Interviewer: The target is a putative iron-sulfur protein from Pyrobaculum. Its site mixes greasy and aromatic side chains with charged groups and exposed backbone. How does a small binder cover the former without leaving the latter short of partners?

Target sequence: MYRVEVLWHRCRGCPHCEEATPLFKVVETSQGPKAVVRGAKAAVVGSEELYEVLKAQNRCPSGGIVIKPLRPWIIEP

Starting binder, 68 residues: MRFVFSEEFVEFIKKAPDEHQELIMNFMANQIVEHETGEPATKEERAAVLAENRDEIERYIKEVKAQA

Designer: It starts with an N-terminal loop running along target Trp73 to Glu76, two helices against the target helix bearing Leu50, Tyr51 and Leu54, and a later loop near target Arg10. All the structures and binding changes here are computed, and none is measured. Each mutant is compared with the reference, the best design up to that point.

Interviewer: What happens with methionine in place of the binder's His20 and valine in place of its Ala41?

Designer: Predicted binding is reduced. Met20, in the second helix, rests on target Tyr51 as histidine does, and loop residue 41 only grazes target Arg10 and Gly63 either way. These contacts don't explain the loss, and neither mutation can be blamed separately.

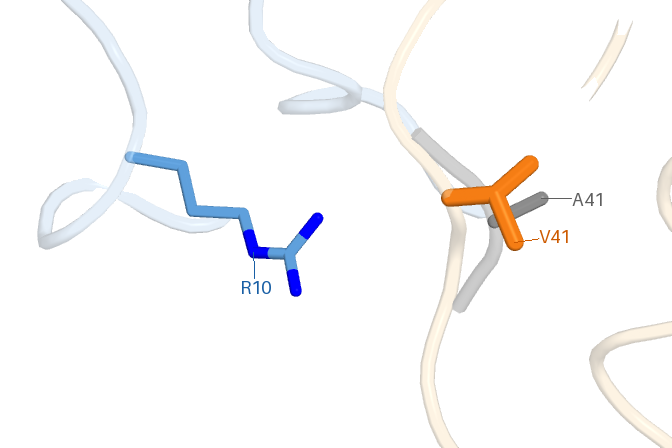
Valine in place of Ala41 near target Arg10, with the old side chain gray, the new one orange and target residues blue. Here and below, any dashes link polar atoms that lie close in one sampled model; some don't hold up in repeat predictions, and the text doesn't count them.

Interviewer: And lysine in place of Arg2, in the N-terminal loop?

Designer: Predicted binding is essentially unchanged, so the reference stays. Both residues hydrogen-bond to target Glu76 backbone to backbone, which needs no particular side chain.

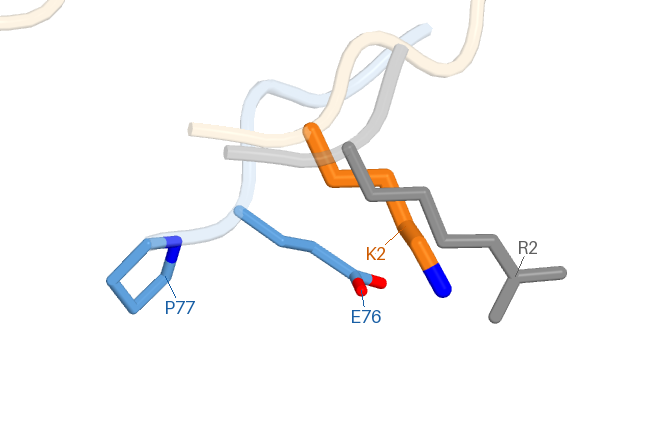
Lysine in place of Arg2, beside target Glu76 and Pro77.

Interviewer: What about histidine in place of Val4, in the same loop?

Designer: The modelled interface improves, and this becomes the reference. Histidine keeps valine's backbone hydrogen bond and packing with target Ile74, and also touches and hydrogen-bonds to target Glu76. A ring that can both pack and donate a hydrogen bond plausibly suits these mixed neighbors.

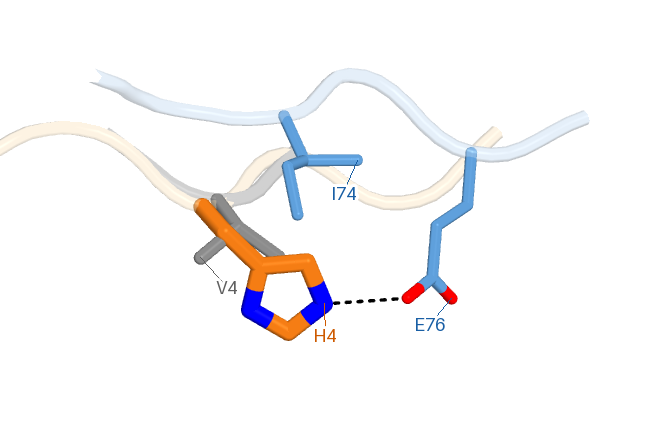
Histidine in place of Val4, with target Ile74 and Glu76.

Interviewer: Proline in place of the binder's Met1?

Designer: That is predicted to destabilize the complex. Methionine lies against target Ile75, whereas proline finds no lasting contact, and binder His4 stops packing against target Glu76. In this reference, the terminus may sit less well with proline.

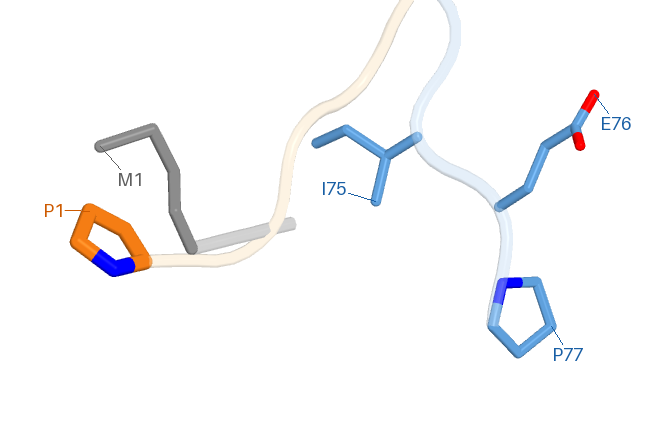
Proline in place of Met1, near target Ile75, Glu76 and Pro77.

Interviewer: How about tyrosine in place of Phe5 together with tryptophan in place of Phe9?

Designer: The modelled interaction gets weaker. Tyr5 stays on target Trp73. Trp9, in the first helix, keeps target Leu50 and packs against target Tyr2, but loses the backbone hydrogen bond to it. Binder Glu8 also loses its bond to target Ser47. The larger rings may shift the fit, though their effects can't be separated.

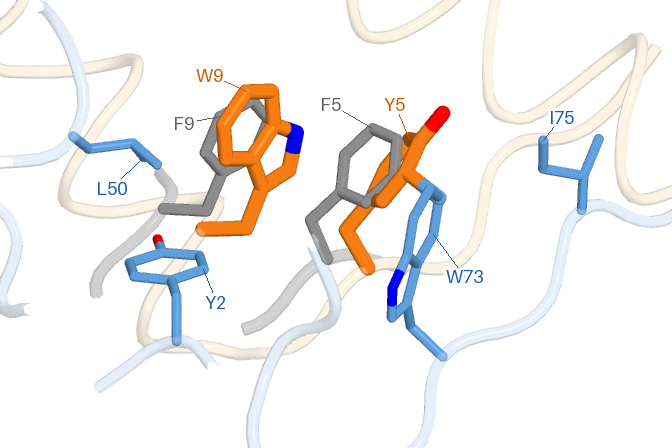
Tyrosine in place of Phe5 and tryptophan in place of Phe9, with target Tyr2, Leu50, Trp73 and Ile75.

Interviewer: Arginine in place of Lys14, in the first helix?

Designer: It gives a predicted gain and is carried forward. Neither side chain contacts the target consistently, so the interface offers no explanation.

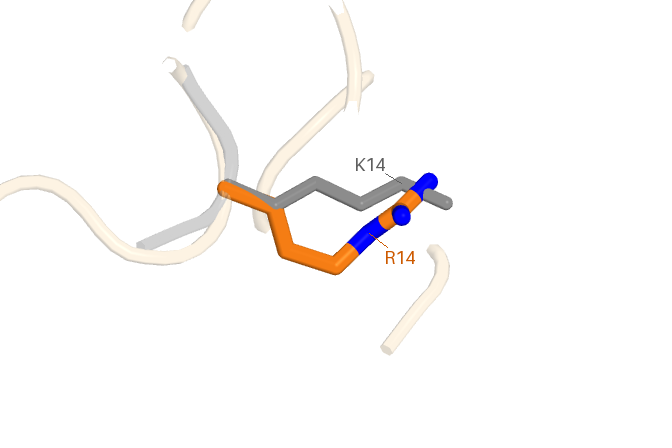
Arginine in place of Lys14, with no target residue close enough to draw.

Interviewer: And aspartate in place of Glu56, in the third helix?

Designer: A predicted loss. Neither acid has a stable target contact, though binder Arg2 stops packing against target Glu76. Aspartate is generally a poorer helix former, which might matter, but the contacts leave the cause open.

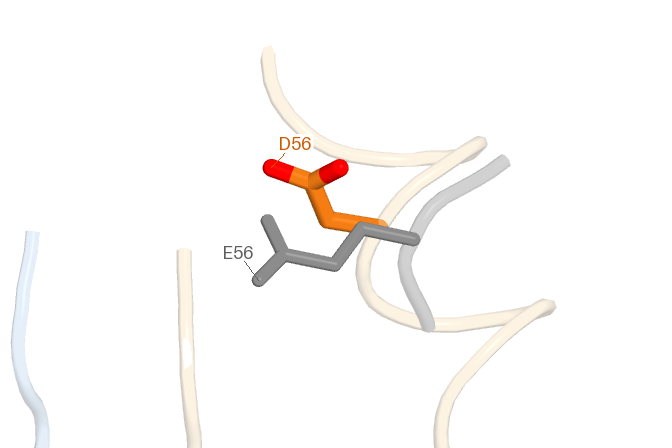
Aspartate in place of Glu56, with no target residue within drawing range.

Interviewer: What does aspartate in place of Phe27 do, in the second helix?

Designer: The modelled interface deteriorates sharply. Phenylalanine spans target Leu54, Ile67 and Trp73, while aspartate reaches only Leu54. The binder's N-terminal loop also loses contacts with target Ile75 and Glu76. A short, charged side chain probably leaves this hydrophobic patch unfilled and is costly to strip of water.

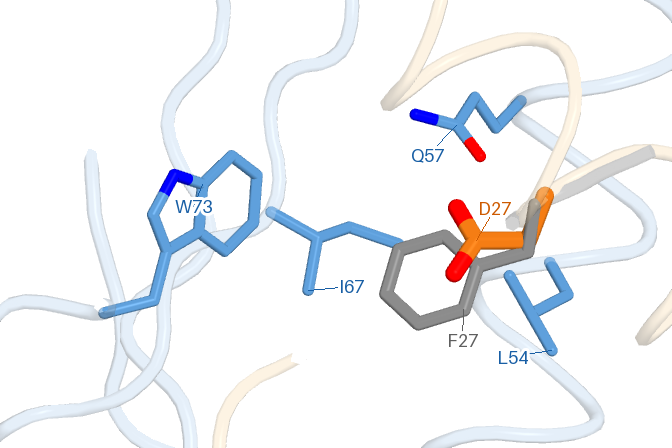
Aspartate in place of Phe27, among target Leu54, Gln57, Ile67 and Trp73.

Interviewer: Tyrosine in place of Phe9?

Designer: Predicted binding is greatly reduced. Phenylalanine here touches target Tyr2, Leu50 and Trp73. Tyrosine keeps Tyr2 but trades the other two for target Pro69. The added hydroxyl seems to fit poorly, drawing the ring away from its hydrophobic partners.

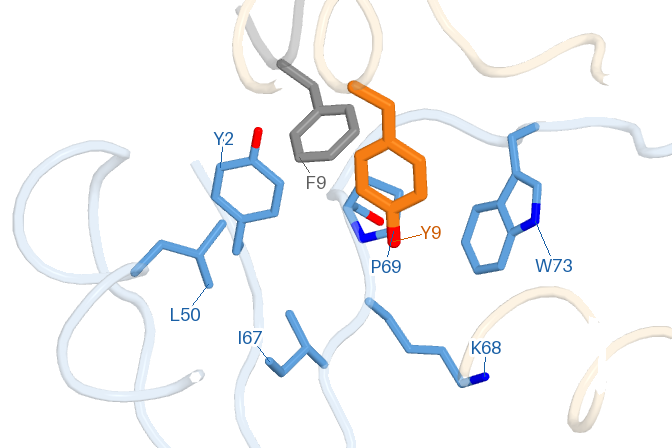
Tyrosine in place of Phe9, with target Tyr2, Leu50, Pro69 and Trp73.

Interviewer: Serine in place of Pro40, in the loop before the third helix?

Designer: This is predicted to stabilize the complex and becomes the reference. Serine gives up proline's packing against target Leu7, Arg10 and Val66, but keeps the backbone hydrogen bond to Arg10 and nestles against target Gly63, bonding to its backbone. Binder Lys43 gains a backbone bond with target Pro61. A small, polar, more flexible residue may match this exposed backbone better.

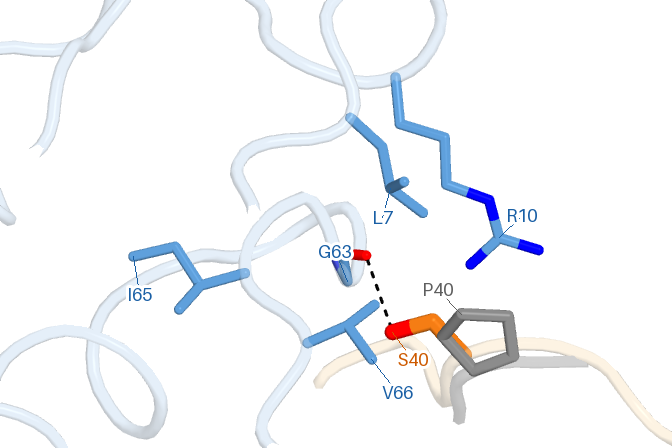
Serine in place of Pro40, with target Leu7, Arg10, Gly63 and Val66.

Interviewer: With Ser40 present, how does aspartate in place of Phe27 fare?

Designer: Again there is a large predicted loss. Aspartate retains target Leu54 and loses Ile67 and Trp73, and this time binder Phe9 comes away from target Tyr2 and Leu50. The repetition suggests that Phe27 anchors the hydrophobic center.

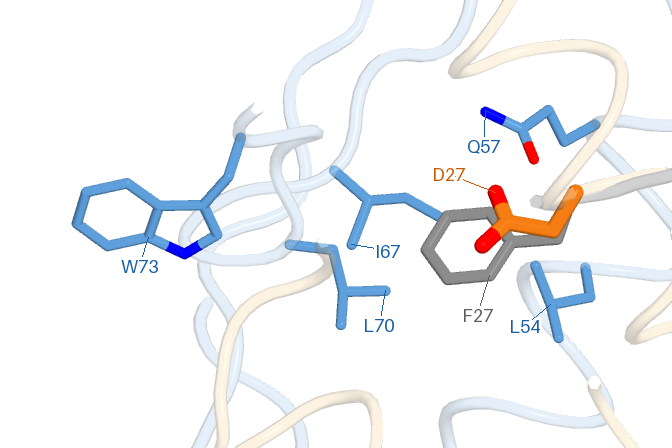
Aspartate in place of Phe27, with target Leu54, Ile67, Leu70 and Trp73.

Interviewer: Leucine in place of the binder's Met1?

Designer: Predicted binding holds about level, and the reference is kept. Leucine merely brushes target Ile75, Glu76 and Pro77, so methionine's packing against Ile75 appears dispensable. Elsewhere, binder Gln31 gains a hydrogen bond to target Trp73, while binder Glu34 loses a salt bridge to target Lys68.

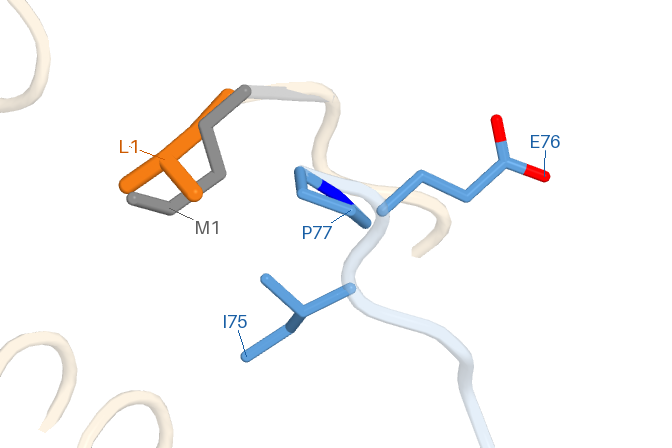
Leucine in place of Met1, beside target Ile75, Glu76 and Pro77.

Interviewer: What about lysine in place of Glu8, in the first helix?

Designer: The modelled interaction weakens. Glutamate hydrogen-bonds to target Ser47 and the backbone of target Met1, and packs against target Tyr2. Lysine only skims Met1 and Tyr2. This spot probably wants a hydrogen-bond acceptor, which lysine's side chain cannot supply.

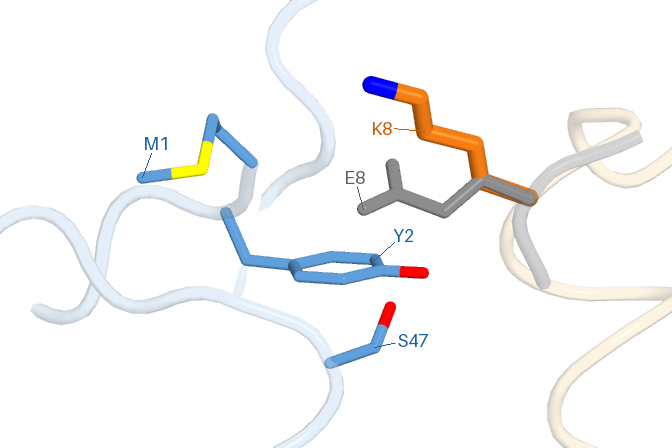
Lysine in place of Glu8, near target Met1, Tyr2 and Ser47.

Interviewer: And tyrosine in place of Phe27?

Designer: Predicted binding is reduced. The ring keeps target Leu54 and Ile67 and adds a hydrogen bond to the Ile67 backbone, but loses target Trp73. The binder's N-terminal loop also loses contacts with target Ile75 and Glu76. As with aspartate, a polar group seems to disturb this patch, although tyrosine preserves more packing.

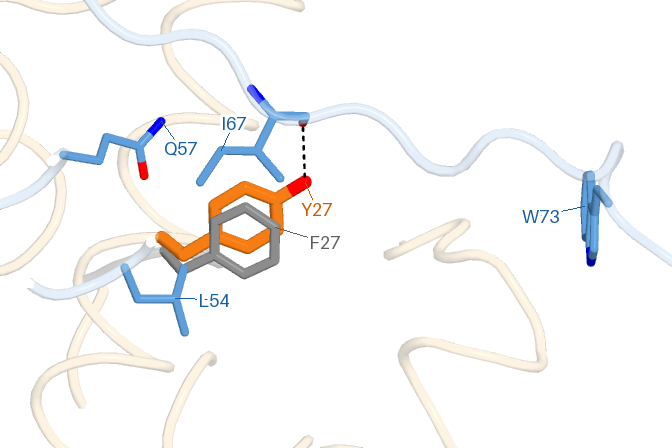
Tyrosine in place of Phe27, among target Leu54, Gln57, Ile67 and Trp73.

Interviewer: Proline in place of the binder's Met1, combined with glutamate in place of its Arg59?

Designer: The modelled interface improves, and both mutations enter the reference. Proline leaves target Ile75 and scarcely reaches target Glu76, while position 59, in the third helix, has no persistent target contact before or after. Binder Arg2 gains a hydrogen bond to the Glu76 backbone and binder Phe5 picks up Ile75, but binder His4 loses its bond to Glu76. Proline alone gave a predicted loss on an earlier reference and Glu59 never appears alone, so neither can take the credit.

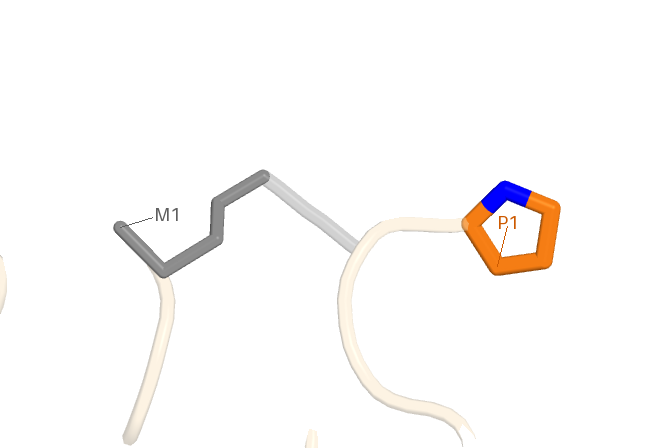
Proline in place of Met1, with the old binder laid onto the new pose and no target residue close enough to draw.

Interviewer: Isoleucine in place of Arg46, in the third helix?

Designer: That is predicted to destabilize the complex severely. Arginine lies against target Asn58 and hydrogen-bonds to its backbone, whereas isoleucine holds on to nothing. Several N-terminal contacts disappear too. Reach and a hydrogen-bond donor are likely needed here, and isoleucine offers neither.

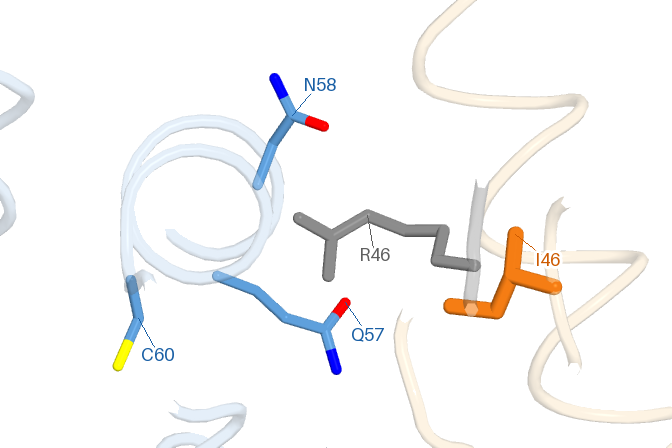
Isoleucine in place of Arg46, near target Gln57, Asn58 and Cys60.

Interviewer: Tryptophan in place of Ser6, just before the first helix?

Designer: The modelled interaction gets much weaker. Serine hardly meets target Trp73, while tryptophan packs against target Tyr2, Pro69 and Trp73. However, binder His4 loses its backbone bond with target Ile74, and binder Arg2 loses contacts with target Glu76. The bulky ring may lever the loop out of position.

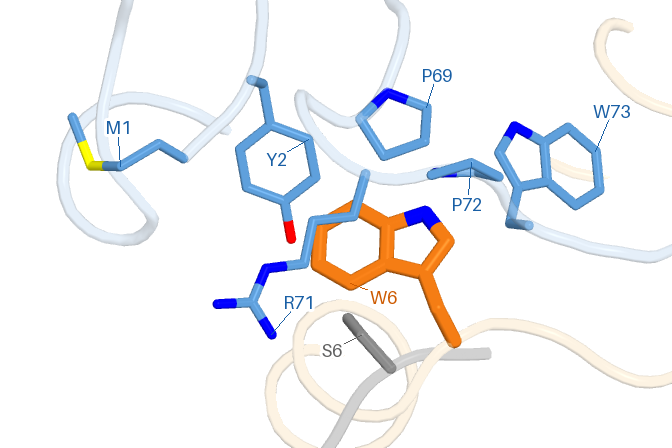
Tryptophan in place of Ser6, with target Tyr2, Pro69 and Trp73.

Interviewer: How about histidine in place of Phe9 with tyrosine in place of Glu19?

Designer: The pair brings a large predicted loss. His9 exchanges target Leu50 and Trp73 for target Tyr2 and Pro69, and binder Arg2 lets go of target Glu76. Glu19, in the second helix, just grazes target Tyr51, and Tyr19 makes no regular contact. The shift at position 9 resembles tyrosine's, hinting that polar rings fit badly, but this mutant doesn't isolate it.

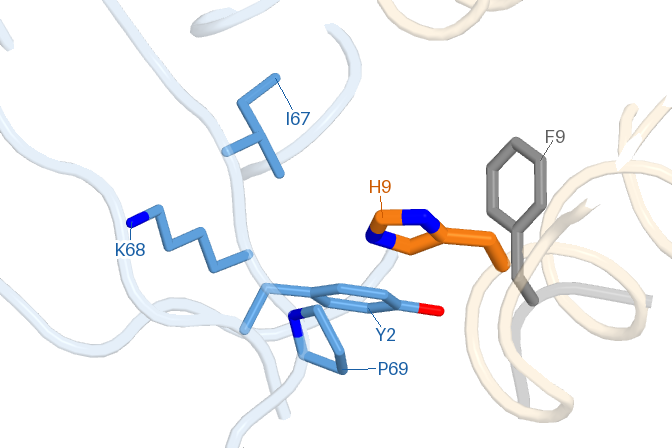
Histidine in place of Phe9, with the old binder laid onto the new pose, near target Tyr2, Ile67, Lys68 and Pro69.

Interviewer: And glutamine in place of Glu8 with aspartate in place of Ser40?

Designer: Predicted binding falls steeply. Gln8 keeps the bond to the target Met1 backbone but loses target Tyr2 and Ser47. Asp40 keeps the backbone bond to target Arg10, packs against target Leu7 and Val66, and forms a salt bridge with target Lys68, but loses the bond to target Gly63. The new contacts apparently don't compensate, and either mutation could be responsible.

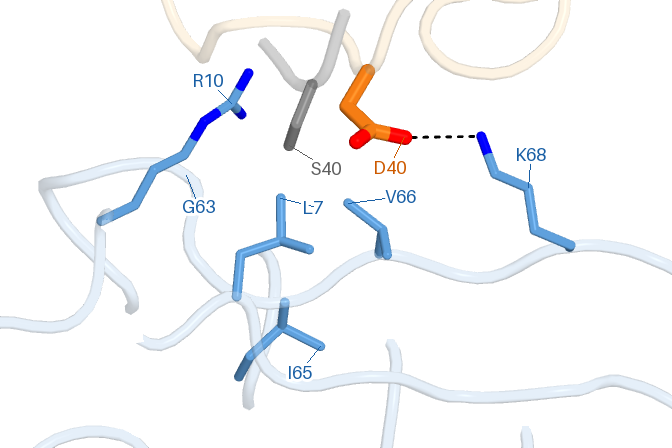
Aspartate in place of Ser40, with target Leu7, Arg10, Gly63, Val66 and Lys68.

Interviewer: Which design comes out best overall?

Designer: The current reference, which carries Pro1, His4, Arg14, Ser40 and Glu59. Its predicted binding is much improved over the start, and its modelled interface is a confident one.

Final binder: PRFHFSEEFVEFIRKAPDEHQELIMNFMANQIVEHETGESATKEERAAVLAENRDEIEEYIKEVKAQA

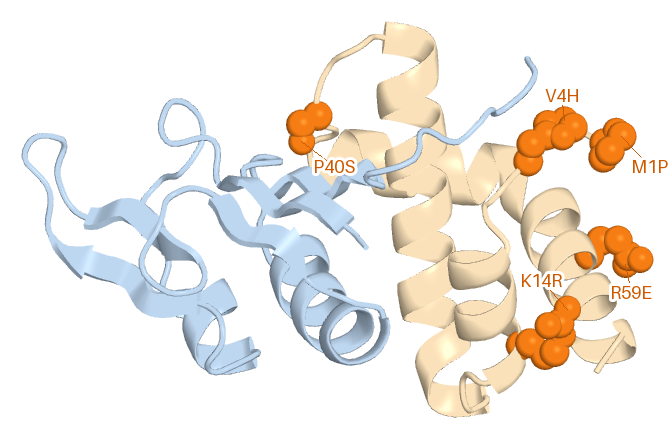
The whole final complex, with the target pale blue, the binder pale orange and side chains that differ from the start as orange spheres.

Interviewer: So what does this target want from a binder?

Designer: The predictions favor a nonpolar, aromatic center: binder Phe9 against target Leu50 and Trp73, and binder Phe27 against target Leu54, Ile67 and Trp73. Binder Phe12 and Leu23 extend that cover along the target helix, though neither is varied here.

Around this center, they favor well-placed hydrogen bonds. The binder's N-terminal loop pairs its backbone with target Ile74 and Glu76, with histidine preferred over valine at position 4. Binder position 8 suits an acidic acceptor for target Met1 and Ser47, position 40 a small hydroxyl-bearing residue by target Gly63, and position 46 a long donor reaching target Asn58.

They disfavor hydroxyls or other polar groups at binder positions 9 and 27, a positive charge at 8, a branched hydrophobic residue at 46, and bulk at 6. An added contact can still accompany a predicted loss when the binder's existing hydrogen bonds and packing give way.